Scientist: The target is a rhodanese domain-containing protein from Pezizomycotina, possibly just one domain of it.

Target sequence: MATEAATPAPAQETPWHEAFPAPKTKAAGISRSEVLGWLKDAPKKTAAVDFVLVDLRKADHEGGTISTSINLPAQSLYPSIATLYAIFKQAGVKKVIWYCGSSLGRGTRASGWFADYILEKEGEGAAGIQSLVLEGGIKGWVRAGEEYVSQVVGYEASAWKSTESA

Starting nanobody, numbered sequentially along the chain: QVQLVESGGGLVQAGGSLRLSCAASGRTSRIYVMGWFRQAPGKERDIVAAIDYSGEYKYYADSVKGRFTISRDNAKNTVYLQMNSLKPEDTAVYYCNAEYDSYYYDVYYESWGQGTQVTVSS

Modelled complex:
């Protein structure tokens, strides 16, 4: 089990996300079993064509990433939302799937920002890009069994093991 | 740092119920996600459920959806796992986990509890 080190006395600053609006939309979740099926069935669902996986981790981007992910840290994401939308739209991407460790912090924020932008640009449209949160994040993924781990590029088991407080 | 203490485990017959509690102490204002993992004999530790600080976002493993409910009392810094319709395959040590918000330092931390045994007899 990992132990948090004794806290230094750092300069206290505002949380990084306070410089940006809170998202208004709660993006829908997508299960890891559905995403796994897409990764294993590439001829029918093709990453970077049909869907894009976005790994939002920054300092904690360790232990590998889910196959085909691009890494776009949440801390620098908001100013790029319009550009990402334009790129994905022109590429014909139908689903953008956001995740982080558990997907309950950065994942929900990023997916909501993107969903808000989609709504602003398209209104309600069945054929538009869908913003989704990977349920359970990469923590859930790497603990779901060998077939999930096999889809983690650069997998390092030591990064995911619990440690006792030493 | 954050310390986590689990309680509520025990022996129960199949079909029964248990409620696990996990109380957090220490610098709890930085916790934004709490959850439960379990480790059965001879298996890796597996995620069971997680909940964000607002209670708005929840995650459940497929094996427990519809049977388990996670909830949170922020005033008490406590997360609960209500486990209904228990099955022998739910037998495991259940561990509480907390994730800290890295927004101030761009660093993520985790804390784990020491675990509580749940045994479901057939």
């Amino acid at each position: 089990m990992a132990t948090e080190a004794a806290t230094p006395a750092p300069a206290q600053e505002t949380p990084w996300h306070e410089a940006f609006p809170a998202p208004k939309t709660k993006a829908a979740g997508i299960s890891r079993s559905e995403v796994l099926g897409w990764l294993k069935d590439a001829p029918k669902k093709t990453a970077a064509v049909d869907f894009v996986l976005v790994d939002l981790r920054k300092a904690d981007h360790e232990g590998g990433t889910i196959s085909t992910s691009i890494n776009l840290p949440a801390q620098s994401l908001y100013p790029s939302i319009a550009t990402l939308y334009a790129i994905f739209k022109q590429a014909g991407v139908k689903k953008v799937i956001w995740y982080c460790g558990s997907s309950l912090g950065r994942g929900t924020r990023a997916s909501g920002w993107f969903a808000d932008y989609i709504l602003e640009k398209e209104g309600e449209g069945a054929a538009g890009i869908q913003s989704l949160v990977l349920e359970g994040g990469i923590k859930g993924w790497v603990r779901a069994g060998e077939e999930y781990v096999s889809q983690v590029v650069g997998y390092e088991a030591s990064a995911w093991k619990s440690t006792e407080s030493a | 740092q954050v310390q986590l203490v689990e309680s509520g485990g025990g022996l129960v017959q199949a079909g029964g119920s248990l409620r696990l509690s996990c109380a957090a102490s220490g610098r709890t204002s930085r916790i934004y996600v709490m959850g439960w993992f379990r480790q059965a004999p001879g298996k890796e530790r597996d995620i069971v459920a997680a909940i964000d600080y607002s209670g708005e976002y929840k995650y459940y493993a497929d094996s427990v959806k519809g049977r388990f409910t996670i909830s949170r009392d922020n005033a008490k810094n406590t997360v609960y796992l209500q486990m209904n319709s228990l099955k022998p395959e739910d037998t495991a040590v259940y561990y509480c986990n907390a994730e800290y918000d890295s927004y101030y330092y761009d660093v993520y931390y985790e804390s784990w509890g020491q675990g509580t045994q749940v045994t479901v007899s057939s």

Colleague: Every structure and outcome here is a computational prediction, with no assay behind it.

Scientist: The first candidate is Tyr105Val, in the binder's CDR3. What does the tyrosine touch, and what happens?

Colleague: The starting design has no reliable pose, so its contacts are unknown. The substitution is predicted to be harmless, but the pose remains uncertain, and the start stays as the working design.

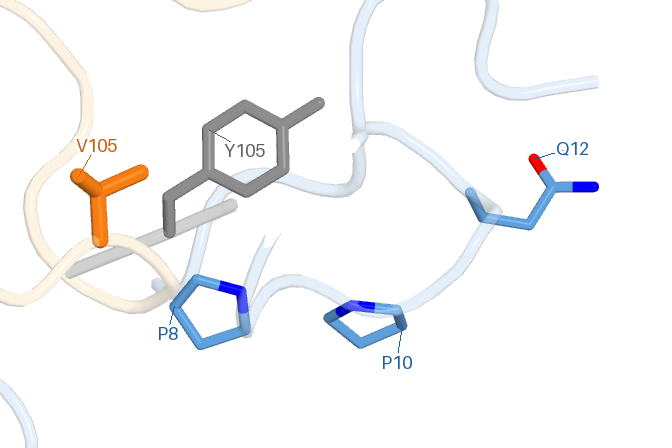
Tyr105Val near target Pro8, Pro10 and Gln12, with the old side chain gray, the new one orange and target residues blue. Here and below, any dashes link polar atoms that lie close in one sampled model; only those that persist from model to model count as bonds in the text.

Scientist: What about Tyr32Glu in CDR1, where the contacts are equally unknown?

Colleague: Predicted affinity is much higher, and this becomes the working design. A defined pose emerges, with Glu32 hydrogen bonding to target His17. A carboxylate probably suits this patch, which includes target Arg106 and Arg109, better than a bulky ring.

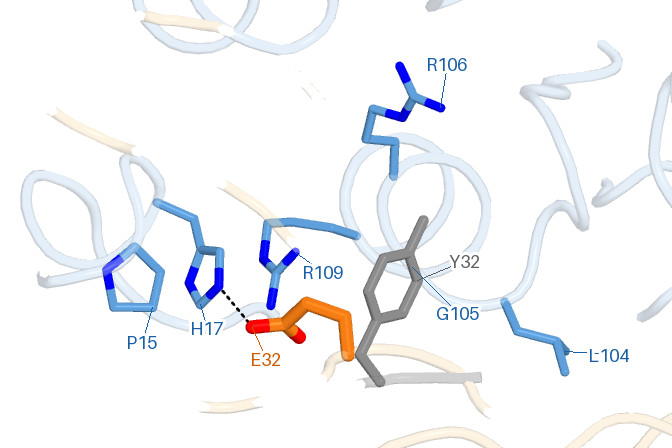
Tyr32Glu with target His17, Arg106 and Arg109.

Scientist: Binder Asp106, in CDR3, now packs against target Lys58 and forms a salt bridge with it. How does Asp106Ala fare?

Colleague: Computed binding goes down sharply, so Asp106 stays. Alanine only grazes target Lys58 and Ala59. The pose shifts, and binder Glu44 loses its salt bridge to target Lys161. That wider rearrangement may matter more than the missing charge.

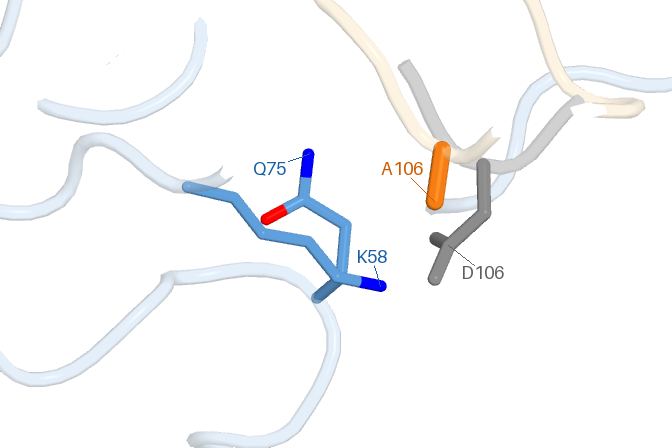
Asp106Ala with target Lys58 and Gln75.

Scientist: Next come Ser29Arg, Tyr103Trp and Tyr108Pro together. In CDR1, Ser29 brushes target Gln12 and Glu13. In CDR3, Tyr103 lies against target Thr14, Pro15 and Trp16, and Tyr108 against Asp60 and Arg106.

Colleague: The set is predicted to be very harmful and is dropped. Arg29 gains a salt bridge to target Glu13 and Trp103 still packs, but Pro108 holds no stable contact, and several framework contacts vanish. Proline may distort the loop, though the substitutions cannot be separated.

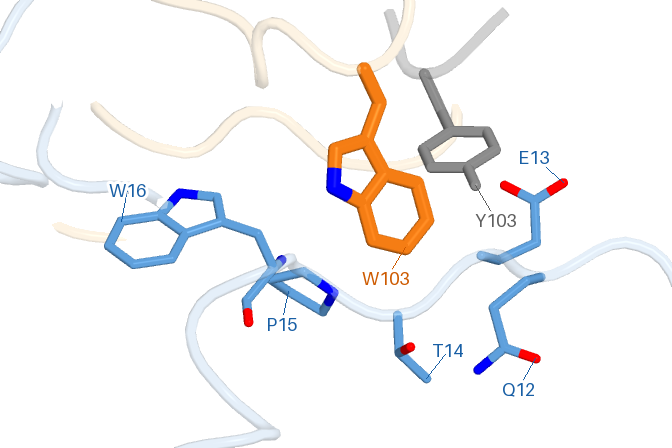
Tyr103Trp, with the old binder laid onto the new pose, beside target Gln12 through Trp16.

Scientist: And Arg27Gly, Asp101Thr and Tyr108Glu? Arg27 in CDR1 pairs with target Glu13, Asp101 in CDR3 packs and hydrogen bonds with target Trp16, and Tyr108 sits as before.

Colleague: Predicted affinity is far lower, so none is kept. Glu108 makes a salt bridge to target Arg106 and a hydrogen bond to Gln75. However, Gly27 loses contact, Thr101 only skims target Glu13, and Glu32 lets go of target His17. The new bonds apparently cannot offset the losses.

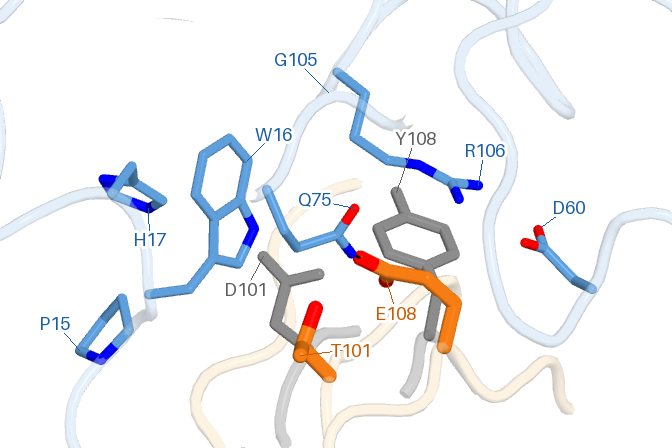
Tyr108Glu and Asp101Thr with target Trp16, Asp60, Gln75 and Arg106.

Scientist: What does Asp101Ile do alone, at that same contact with target Trp16?

Colleague: Computed binding goes down, and the working design stands. Isoleucine hardly reaches Trp16. Despite gains elsewhere, the Glu32 bond to target His17 and binder Phe37's packing on target Lys139 disappear. A side chain branching so near the backbone may fit poorly here.

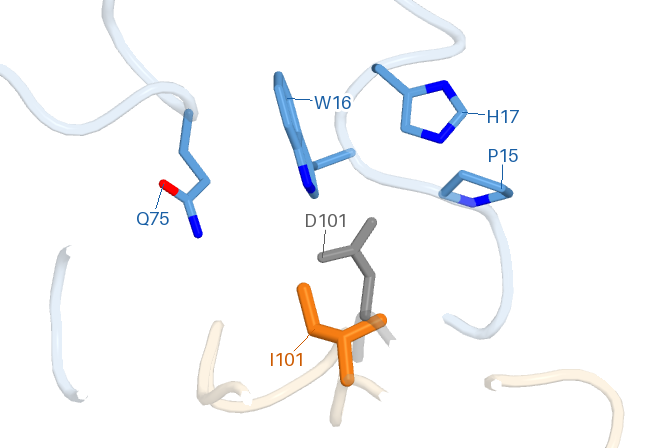
Asp101Ile with target Pro15, Trp16 and His17.

Scientist: Consider Val33Ser in CDR1 with Ile51Leu and Tyr59Ala in CDR2. Val33 rests on target Leu104, which Ile51 just reaches. Tyr59 hydrogen bonds to target Arg32 and covers Glu135 and Gly136.

Colleague: Together they are predicted to be harmful and are set aside. Ser33 still meets Leu104, but Leu51 and Ala59 make no lasting contact, and the pose moves. Losing the broad tyrosine ring is a plausible cause, though it is not isolated.

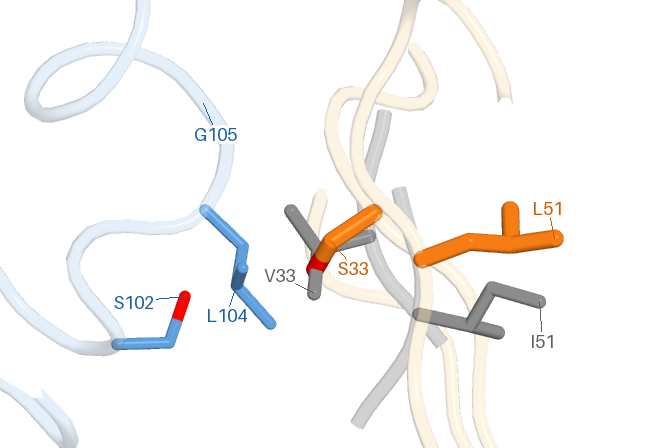
Val33Ser and Ile51Leu with target Ser102, Leu104 and Gly105.

Scientist: Another candidate changes three tyrosines: Tyr57Gly, Tyr59Phe and Tyr103Phe. Tyr57, in CDR2, packs against target Lys26 and Thr108, and the other two sit as described.

Colleague: Predicted affinity is much lower, and the tyrosines stay. No reliable pose remains. Glycine removes a whole ring and each phenylalanine removes a hydroxyl, so lost packing or lost hydrogen bonding could be responsible.

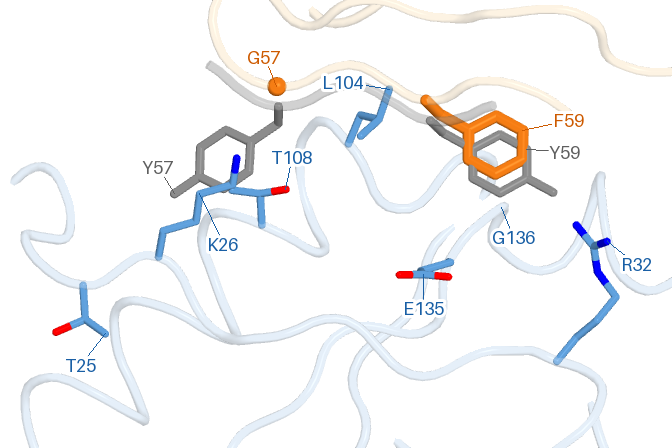
Tyr59Phe and Tyr57Gly with target Lys26, Arg32, Thr108, Glu135 and Gly136.

Scientist: How about Asp106Gly, at the salt bridge to target Lys58?

Colleague: Computed binding goes up, making this the working design. Gly106 only brushes target Lys58 and Gln75, but binder Glu99 gains a salt bridge to target Arg106, and Tyr108 now packs and hydrogen bonds with target Trp16. Glu32 and Asp101 lose their hydrogen bonds. Since alanine also removes the charge yet fares badly, glycine's backbone freedom probably lets CDR3 settle differently.

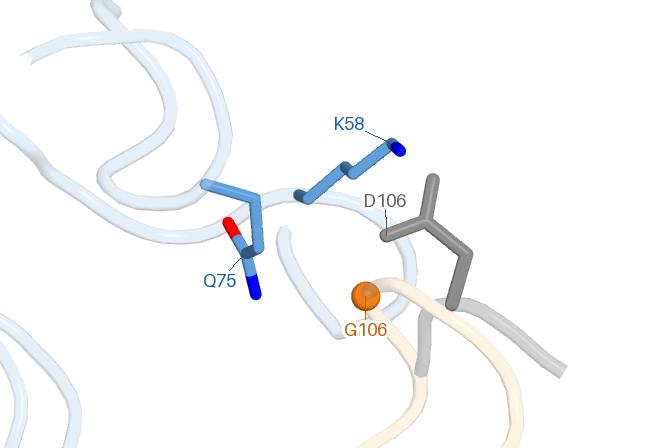
Asp106Gly with target Lys58 and Gln75.

Scientist: Tyr108 now touches both Trp16 and Arg106 on the target. What follows from Tyr108Ile?

Colleague: It is predicted to be strongly harmful, so Tyr108 remains. Isoleucine packs against target Asp60 and Arg106 but misses Trp16. The pose shifts, and framework Phe37 and Glu44 lose contacts. The site seems to favor a long aromatic side chain that can also hydrogen bond.

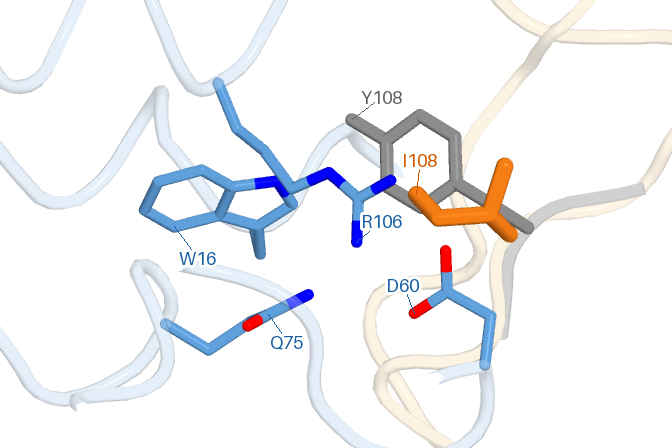
Tyr108Ile with target Trp16, Asp60, Gln75 and Arg106.

Scientist: Asp101 now makes only glancing contact with target Pro15 and Trp16. And Asp101Tyr?

Colleague: Predicted affinity is lower, and the candidate is not kept. The ring does pack on Trp16, but binder Glu99 loses its salt bridge to target Arg106. In this version of the loop, the added packing may cost a more useful interaction.

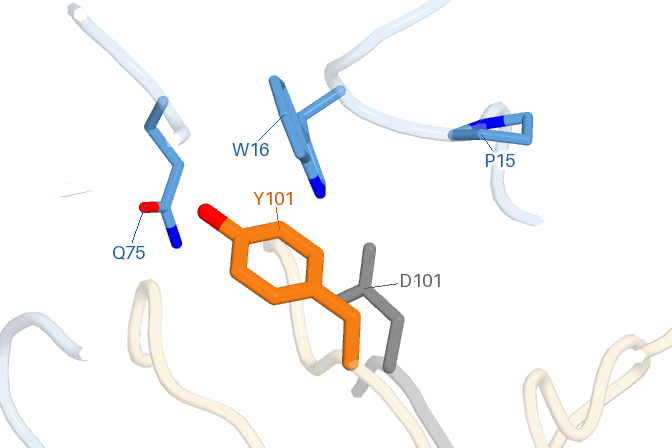
Asp101Tyr with target Pro15, Trp16 and Gln75.

Scientist: Take Ser29Tyr, Tyr57Trp and Tyr105Trp. Ser29 has no stable contact, Tyr57 lies against target Lys26 and Thr108, and Tyr105 grazes target Lys58 and Gln75.

Colleague: Computed binding goes down steeply, leaving the working design unchanged. All three side chains grow, so crowding is possible, but the pose becomes too uncertain for contacts to explain the result.

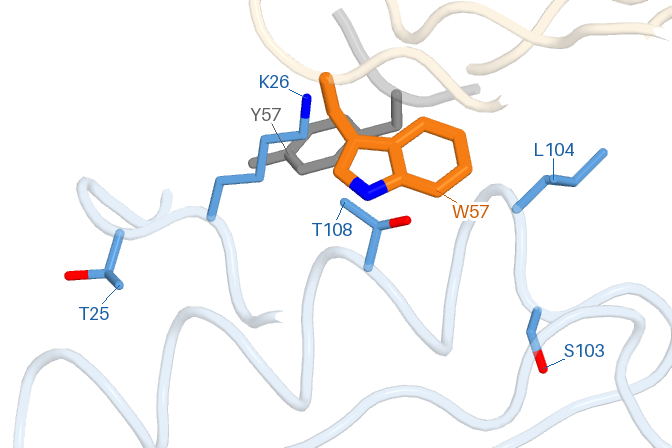
Tyr57Trp with target Lys26, Leu104 and Thr108.

Scientist: What about Lys58Thr, Tyr105Thr and Tyr108Val? The binder's own Lys58, in CDR2, just reaches target Leu104. Tyr105 keeps its light contacts, and Tyr108 spans target Trp16 and Arg106.

Colleague: Predicted affinity is far lower, and the set is discarded. Both threonines make only faint contact, Val108 packs on target Asp60 alone, and the pose shifts. This resembles the isoleucine result, making the loss of Tyr108 a likely contributor.

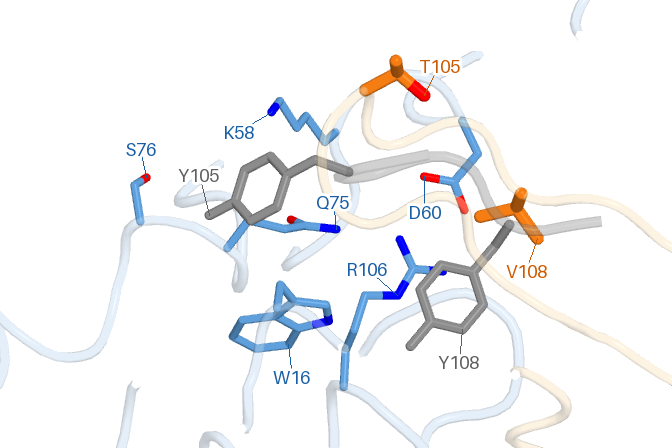
Tyr108Val and Tyr105Thr with target Trp16, Lys58, Asp60 and Arg106.

Scientist: Now the binder takes Lys58Thr, Asp101Tyr and Val107Asp. Its Lys58 brushes target Leu104, Asp101 brushes target Pro15 and Trp16, and Val107 in CDR3 brushes target Ala59.

Colleague: The combination is predicted to be helpful, and all three enter the working design. Thr58 stays peripheral and Tyr101 packs on Trp16. Asp107 packs against target Lys58 and Ala59 and hydrogen bonds to Gln75 and the backbone of Ala59 and Asp60, despite Asp60's like charge. The binder's Gly106 backbone also bonds to target Lys58. Because Asp101Tyr alone lowers predicted affinity, this polar network is a plausible source of the gain, but no candidate isolates it.

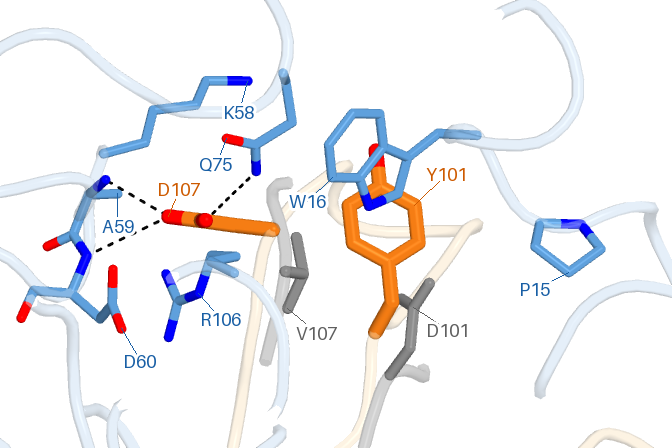
Val107Asp and Asp101Tyr with target Trp16, Lys58, Ala59, Asp60 and Gln75.

Scientist: Tyr109, in CDR3, packs against target Glu4. What does Tyr109Ile do?

Colleague: Computed binding is essentially unchanged, and the working design keeps its tyrosine. Isoleucine makes no stable contact, which suggests that this packing near the target's N-terminus contributes little.

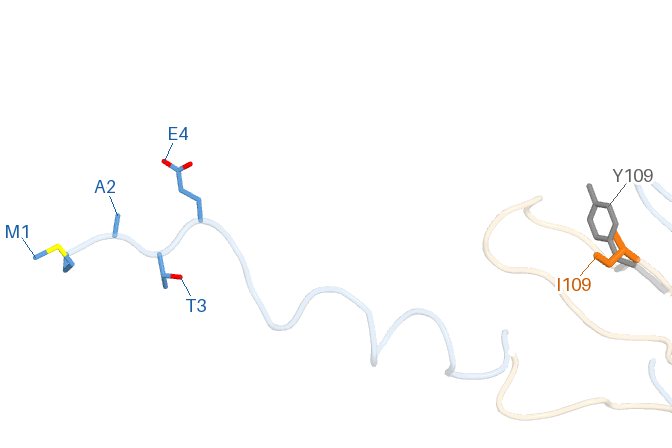
Tyr109Ile with target Met1 through Glu4.

Scientist: And Tyr59Ile, Tyr101Asn and Asp107Ser? Tyr59 covers target Leu104, Glu135 and Gly136, Tyr101 rests on target Trp16, and Asp107 makes those hydrogen bonds.

Colleague: They are predicted to be very harmful and are not carried forward. No dependable pose remains. Removing two packing rings and a carboxylate probably weakens several anchors at once, with each share unknown.

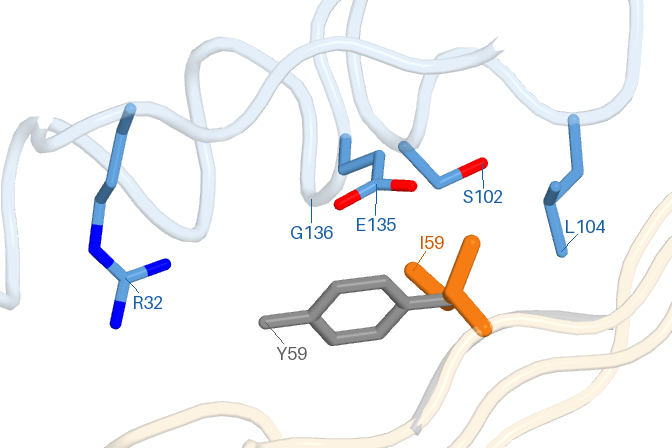
Tyr59Ile, with the variant laid onto the earlier design's pose, beside target Arg32, Leu104, Glu135 and Gly136.

Scientist: Asn97, at the base of CDR3, hydrogen bonds to target Lys139. How does Asn97Gly fare?

Colleague: Predicted affinity is much lower, so Asn97 stays. Glycine makes no lasting contact. Although Glu32 gains a salt bridge to target Arg109, binder Phe37 leaves target Lys139, and Glu44 and Glu99 lose salt bridges. Asparagine may both hold the lysine and support the loop's base.

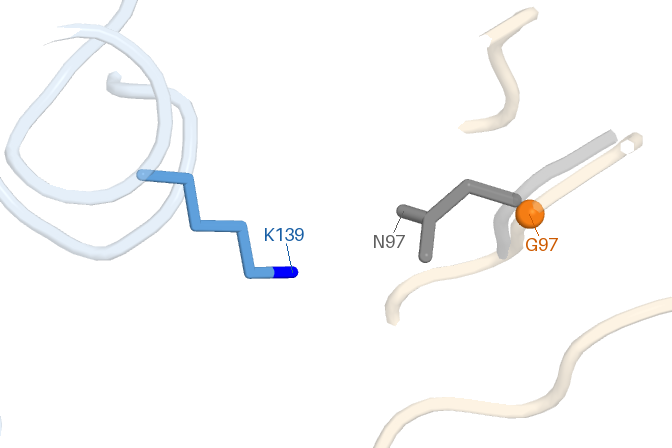
Asn97Gly with target Lys139.

Scientist: Which design is best overall?

Colleague: The one carrying Tyr32Glu, Lys58Thr, Asp101Tyr, Asp106Gly and Val107Asp. Its predicted affinity is far higher than the start's, and its modelled interface is confident.

Its sequence: QVQLVESGGGLVQAGGSLRLSCAASGRTSRIEVMGWFRQAPGKERDIVAAIDYSGEYTYYADSVKGRFTISRDNAKNTVYLQMNSLKPEDTAVYYCNAEYYSYYYGDYYESWGQGTQVTVSS

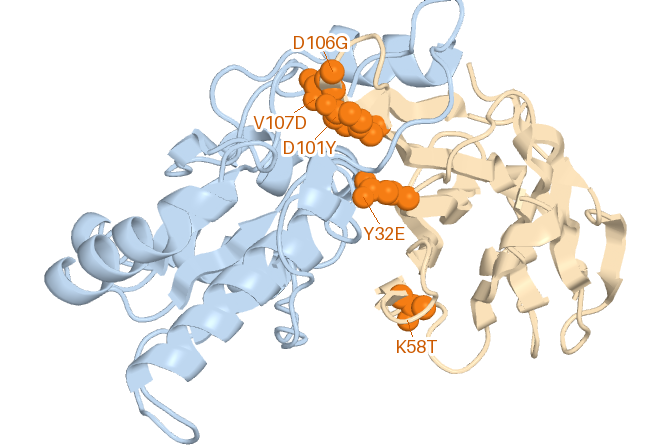
The whole final complex, with the target pale blue, the binder pale orange and side chains that differ from the start as orange spheres.

Scientist: What does this target want from a binder?

Colleague: The predictions favor acidic and polar groups facing its basic patches. Binder Glu32 bonds to target His17, Asn97 to Lys139, and Glu99 to Arg106 and Lys139. Binder Asp107 meets the target loop around Ala59, with flexible glycine preferred just before it.

They also favor tyrosine at binder position 108, between target Trp16 and Arg106. Tyr57, Tyr59 and Tyr103 look worth preserving, although they change only in combinations, while Tyr101 is favored only alongside other substitutions. The framework takes part too, with Phe37 against target Lys139 and Arg143, and Glu44 paired with Lys161. Binder position 109 appears more tolerant.

The predictions argue against alanine at binder position 106, glycine at 97, isoleucine at 101 and smaller side chains at 108, and against gaining one contact at the cost of these shared anchors.